The target is a DUF6953 family protein from an unclassified Frigoribacterium, possibly a single domain of it.

Target sequence: MTTAQDIAHWLLEQIQDNGQRRTYQERIVRIIRNDFGEAWSYRNQNGNWAIDRTILREFGKLKSDHLIWDRSDQSWRIVTDDQLDLIRQREERSKERRAAIKVAGEARIAALTDTERAALQARKGEAAARRAKYRADRAVE

Starting nanobody (VHH), numbered sequentially along the chain: QVQLVESGGALVQPGGSLRLSCAASGFISSINSARWYRQAPGKEREWVAGMGKNPSRKSYEDSVKGRFTISRDDARNTVYLQMNSLKPEDTAVYYCNVFYGQIYWGQGTQVTVSS

Modelled complex:
């Protein structure tokens, strides 16, 4: 009888077959539904088919640092040691840049006069309004 | 309909080698992916090794890395597990498992590593 562990190992093999090419969760869940049975899937809160949680729990036990999940397109891929090092270096540089921007921004705010402080708050409100409008306009699409 | 038959299990001394075979027969044109499991007495079945269609892409449980090699011969629809440097803790019934539209299981073959 096929178990969640069996399907988790099958998933690892599909990802390994693709290597550095992306393995999309949407395609995997379709194959699981067709070839292992619909009971191994569910509708998530966004209305999308998702892989049964017991499969993902078993799969989590198998993953290595070189198996990368990309949240933006919901895919997996395998990276080399050099690629993993580059990913980690980029993350550290990004953390350093964000920390520096935060420190500089805090210092700039601390140095503001009352008038400058008020103008900055008005600009933040305008930017937030533009973001809210952009999101609302995209939601109509 | 697909059927799997494992063979090659035996009694060997520690440090020895065995090659297990898993032959697929029936209405099957090409194995998609394959894997080996083992079950020692009183233990849960555990995954040992796996491979898909890409022969350079193989994966192994940590305790067997460097000692075991999974391979396949598509012309014979057969999957292999080469086991080297065998240890008493490798004693188990070994099962193959093949995906071809669904998962199929073999009956198991006994490997015993003992002095």
């Amino acid at each position: 009888m096929t178990t969640a562990q069996d399907i988790a190992h099958w998933l690892l093999e599909q990802i390994q077959d693709n290597g550095q090419r992306r393995t999309y969760q949407e395609r995997i869940v379709r194959i699981i539904r067709n070839d292992f049975g619909e009971a191994w899937s569910y509708r998530n809160q966004n209305g999308n088919w998702a892989i049964d949680r017991t499969i993902l729990r078993e799969f989590g036990k198998l993953k290595s640092d070189h198996l990368i999940w990309d949240r933006s397109d919901q895919s997996w891929r395998i990276v080399t040691d050099d690629q993993l090092d580059l990913i980690r270096q980029r993350e550290e540089r990004s953390k350093e840049r964000r920390a520096a921007i935060k420190v500089a921004g805090e210092a700039r705010i601390a140095a503001l006069t009352d008038t400058e402080r008020a103008a900055l708050q008005a600009r933040k409100g305008e930017a937030a309004a533009r973001r809210a409008k952009y999101r609302a306009d995209r939601a109509v699409e | 309909q697909v059927q799997l038959v494992e063979s090659g299990g035996a009694l060997v001394q520690p440090g020895g080698s065995l090659r297990l075979s898993c032959a697929a027969s029936g209405f099957i044109s090409s194995i998609n992916s394959a894997r080996w499991y083992r079950q020692a007495p009183g233990k849960e079945r555990e995954w040992v090794a796996g491979m898909g269609k890409n022969p350079s892409r193989k994966s192994y449980e940590d305790s067997v890395k460097g000692r075991f090699t999974i391979s396949r011969d598509d012309a014979r629809n057969t999957v292999y597990l080469q086991m080297n440097s065998l240890k008493p803790e490798d004693t188990a019934v070994y099962y193959c498992n093949v995906f071809y539209g669904q998962i199929y299981w073999g009956q198991g073959t006994q490997v015993t590593v003992s002095s």

All structures and binding effects described here are computed, not measured.

The first variant, K58L/S59Y, alters the binder's CDR2, where K58 grazes target Q16 and S59 grazes target L12 and Q16. Once the pair is introduced, the nanobody is predicted to become a far weaker binder than the starting design, which remains the baseline. No reliable bound model emerges. Both edits add hydrophobic character at the edge of the interface, but the faint original contacts do not explain the loss.

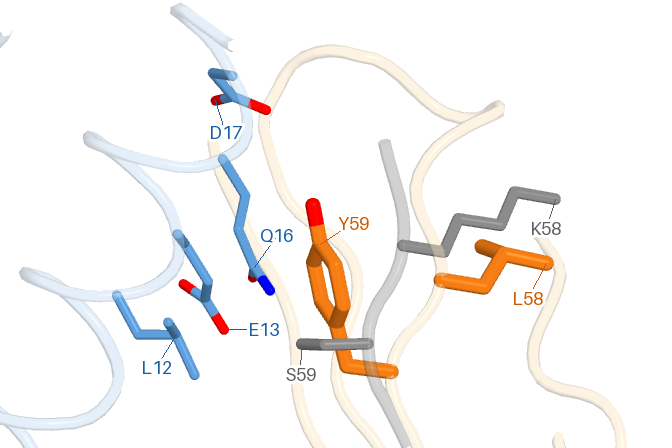
K58L/S59Y near target L12, E13, Q16 and D17, with old side chains in gray, new ones in orange and target residues in blue. These views use one predicted model apiece and draw its polar contacts as dashes; the text counts only contacts that most of the models share.

S33Q/A34G edits CDR1, where S33 hydrogen-bonds to and rests against target E13, and A34 only brushes it. The variant's predicted grip on the target loosens sharply, and it is dropped. Its placement is uncertain. Glutamine may be too long to reproduce the serine's bond, or glycine may make the backbone too flexible.

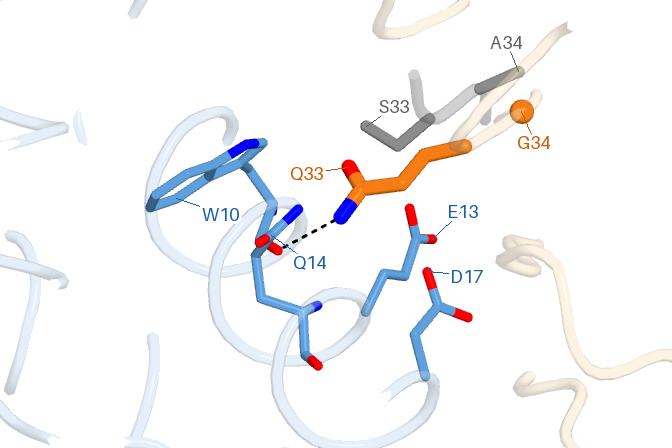
S33Q/A34G with target W10, E13, Q14 and D17.

I103V shortens a CDR3 side chain that lies against target D6 and F36. With it introduced, predicted affinity falls steeply, and the baseline keeps I103. The complex can no longer be modelled with confidence. Valine is just one carbon smaller, which suggests that this site depends on enough hydrophobic bulk to reach F36.

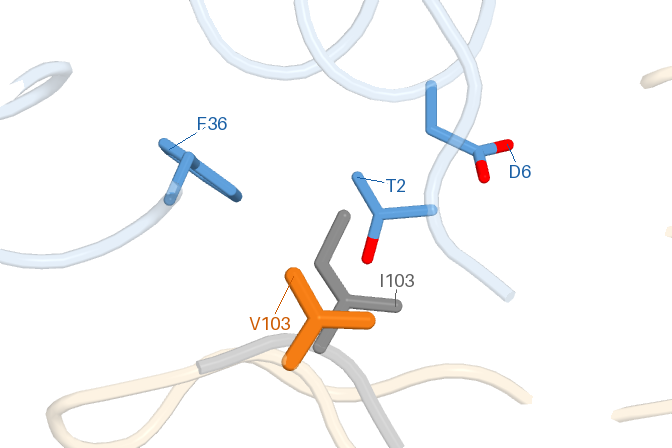
I103V with target T2, D6 and F36.

A34I enlarges the CDR1 alanine that has only slight contact with target E13. The binder ends up binding much worse in the prediction, so the edit is set aside. No dependable pose is found. A branched side chain might disturb the nanobody's own packing and shift its neighbours S33 and R35, both of which engage E13.

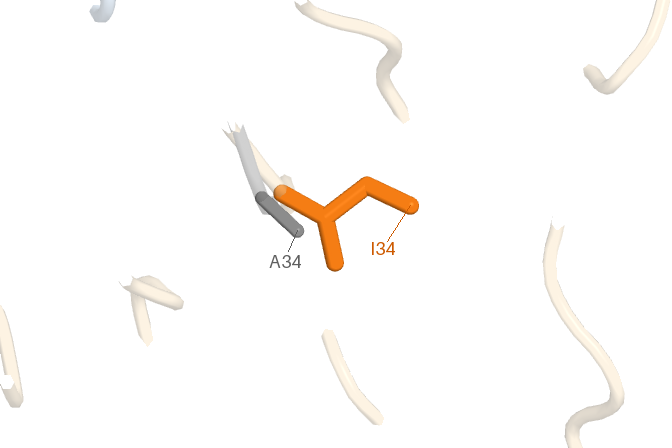
A34I, with no target residue close enough to be drawn.

K58Q removes the charge from the CDR2 residue that skims target Q16. If it is applied, binding is expected to stay about flat, and the baseline is unchanged. Q58 makes no consistent contact with the target. The lysine therefore seems dispensable, although this does not establish which edit harmed K58L/S59Y.

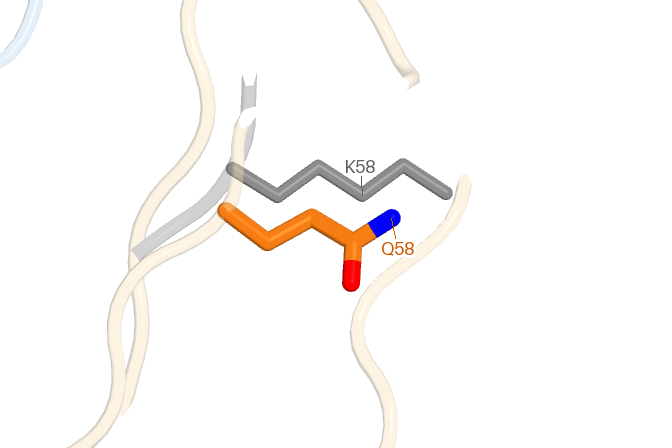
K58Q, with no target residue within drawing range.

S33T adds a methyl group to the CDR1 serine that bonds to and lies against target E13. Its computed effect on binding is negative, and S33 stays. The binding mode becomes uncertain. Since threonine retains a hydroxyl, the likely difficulty is the branch, and the result with S33Q/A34G is also consistent with limited room here.

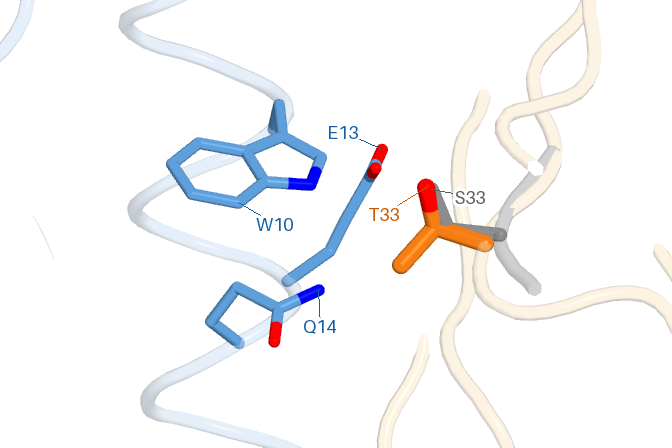
S33T with target W10, E13 and Q14.

G101H/I103F places two rings in CDR3, where G101 is in marginal contact with target D35 and I103 leans on target D6 and F36. Once these edits are introduced, the nanobody becomes a tighter binder in the prediction, and this variant is the new baseline. H101 still only grazes D35, whereas F103 spreads across target T2, D6, I7, W10 and F36. Binder R57 loses its hydrogen bond to the backbone of target Q16. Fuller coverage of a largely hydrophobic patch plausibly explains the gain, though neither edit is tested alone.

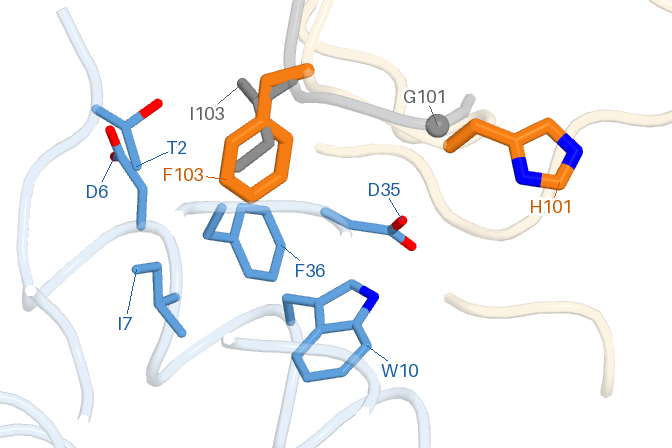
G101H/I103F with target T2, D6, I7, W10, D35 and F36.

R57Q/H101N replaces R57 in CDR2, which rests on target Q16, and H101 in CDR3, which brushes target D35. The modelled grip of this variant loosens, and neither edit is kept. Q57 and N101 touch the same residues as their predecessors, so the contacts offer no clear explanation. Both are smaller and may simply bury less surface.

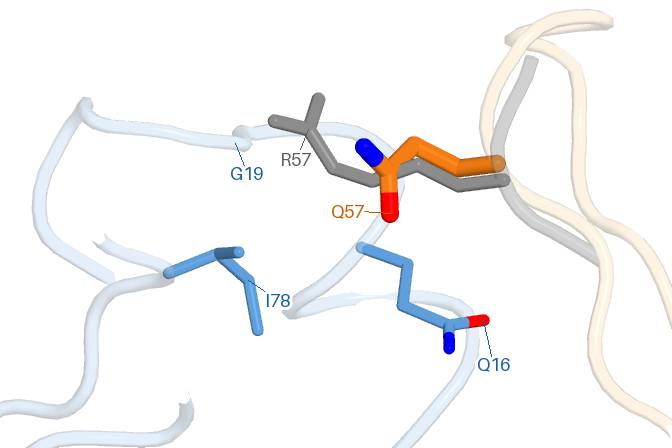
R57Q, from the R57Q/H101N variant, with target Q16, G19 and I78.

R35S/F103N changes R35 in CDR1, which forms a salt bridge with target E13, and F103, which covers the target patch around I7, W10 and F36. With both edits introduced, computed affinity drops far below that of the baseline, which stands. The binder has no convincing position on the target. Serine cannot pair charges with glutamate, and asparagine is a small, polar substitute for a phenyl ring; either loss could be enough.

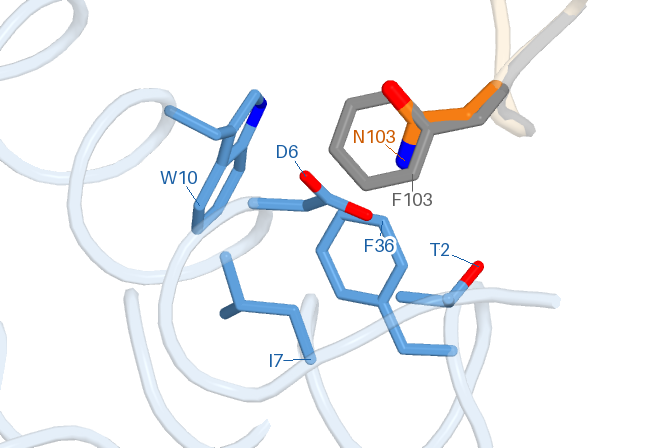
F103N, from R35S/F103N laid onto the baseline's pose, with target T2, D6, I7, W10 and F36.

G52H/F103G alters G52 in CDR2, which lightly touches target E13 and D17, together with F103 on the hydrophobic patch. The binder is predicted to end up binding far worse, and the pair is discarded. No trustworthy complex is obtained. Glycine at 103 leaves no side chain to cover target W10 and F36, while histidine at 52 may crowd the target helix. The two effects cannot be separated.

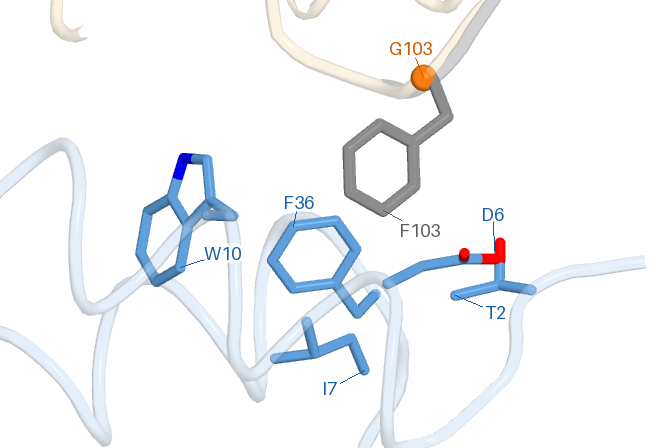
F103G, from G52H/F103G laid onto the baseline's pose, with target T2, D6, I7, W10 and F36.

R57Y/F103E replaces the binder's arginine beside target Q16 and its phenylalanine on target T2, D6, I7, W10 and F36. If both edits are applied, predicted binding goes down greatly, so the baseline holds. The pose is again unresolved. E103 would bring a negative charge onto hydrophobic residues and close to the acidic target D6, a probable mismatch, but this variant alone cannot assign the loss.

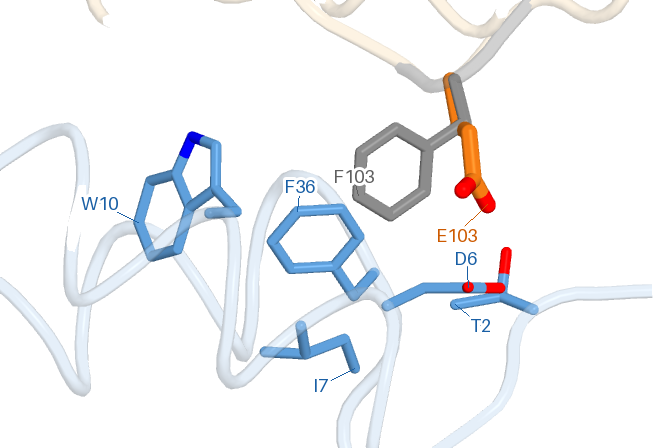
F103E, from R57Y/F103E laid onto the baseline's pose, with target T2, D6, I7, W10 and F36.

N32L/H101K edits N32 in CDR1, which in the baseline hydrogen-bonds to target Q14, and H101, at the fringe of target D35. The predicted effect on binding is strongly negative, and both edits are left behind. No bound arrangement is well supported. Leucine's side chain cannot hydrogen-bond, which may account for the loss. Lysine might in principle pair with D35, but no such benefit is evident in this combination.

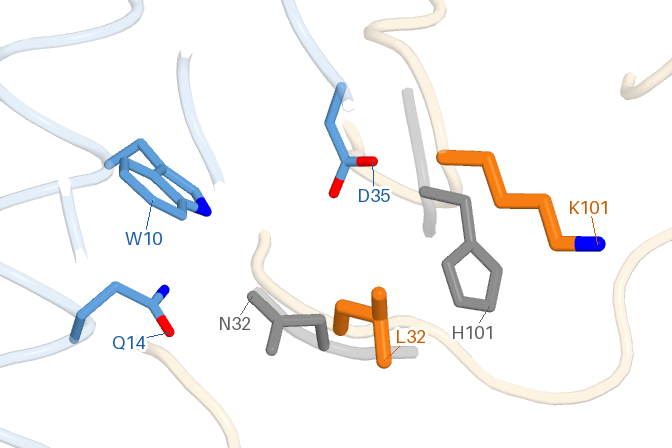
N32L/H101K with target W10, Q14 and D35.

R57Y on its own exchanges the CDR2 arginine lying against target Q16 for an aromatic residue. Once it is introduced, the nanobody is expected to be a tighter binder, and the edit enters the baseline. Y57 keeps the Q16 contact and also reaches I78 on a target strand, probably because a flat ring suits that nonpolar side chain. This result points to F103E as the damaging part of R57Y/F103E.

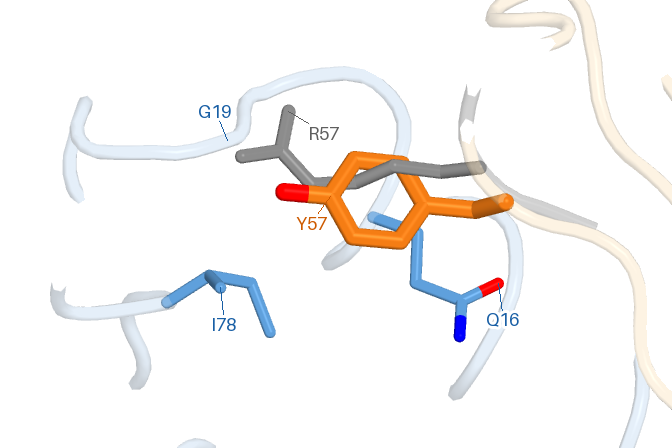
R57Y with target Q16, G19 and I78.

Y57F/F99Y removes a hydroxyl from Y57, which sits on target Q16 and I78, and adds one to F99 in CDR3, which sits on target W10, D35 and F36. The variant's computed grip tightens, and both edits are carried forward. F57 retains its contacts, suggesting that the ring is what matters there. Y99 keeps its packing and gains a hydrogen bond to D35, a plausible source of the improvement, although the edits are not tested separately.

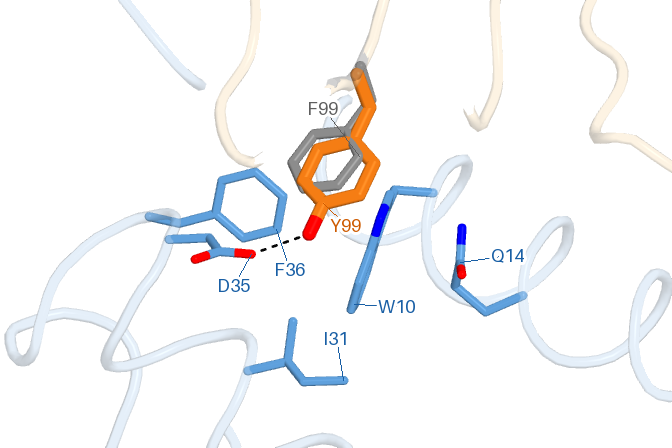
F99Y, from the Y57F/F99Y variant, with target W10, Q14, I31, D35 and F36.

N32D/G52Y changes binder N32, the hydrogen-bond partner of target Q14, and binder G52, which skims target E13 and D17. With these edits introduced, modelled affinity falls a long way, and the baseline is retained. Y52 settles against E13 and Q16 and hydrogen-bonds to Q16, but D32 now only grazes Q14, and binder S33 no longer packs against E13. The new contacts apparently fail to make up for a disturbed CDR1. Aspartate may also be unwelcome near the target's acidic residues.

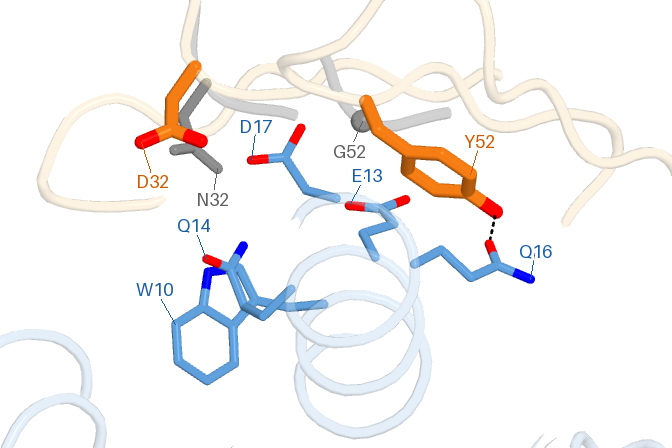
N32D/G52Y with target W10, E13, Q14, Q16 and D17.

The best design overall is the starting nanobody with R57F/F99Y/G101H/I103F. It is predicted to bind far better than the start, and its interface is modelled with confidence.

Final sequence: QVQLVESGGALVQPGGSLRLSCAASGFISSINSARWYRQAPGKEREWVAGMGKNPSFKSYEDSVKGRFTISRDDARNTVYLQMNSLKPEDTAVYYCNVYYHQFYWGQGTQVTVSS

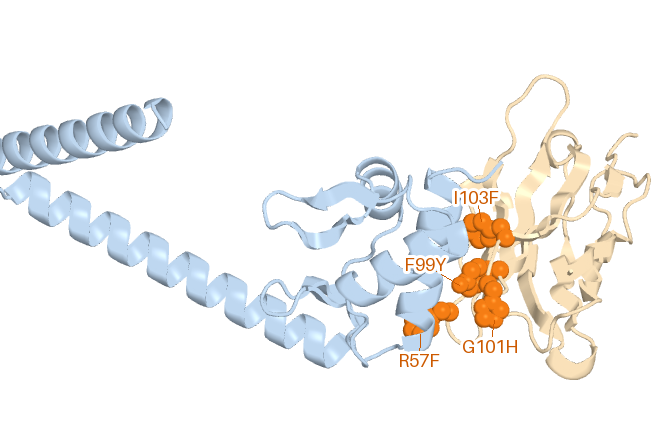
The whole final complex, with the target in pale blue, the binder in pale orange and side chains that differ from the start as orange spheres.

Against this target, the predictions favor aromatic residues around a preserved polar centre. Binder position 103 calls for a large hydrophobic side chain, phenylalanine in the best design, over target T2, D6, I7, W10 and F36. Tyrosine at 99 covers W10 and F36 while bonding to D35, and an aromatic ring at 57 spans Q16 and I78. H101 is retained without a demonstrated role.

The polar contacts to preserve run along the target's first helix. Binder S33 and R35 hold E13, N32 bonds to Q14, and K53 and N54 make backbone hydrogen bonds with D17. From the framework, Y37 bonds to D6 and W47 rests on H9, though edits at 37, 47, 53 and 54 are untested.

The predictions disfavor smaller, polar or acidic residues at binder position 103 and added bulk at 33 or 34. Variants that replace N32 or R35, or enlarge G52, also fare poorly, although each carries a second edit that may share the cost.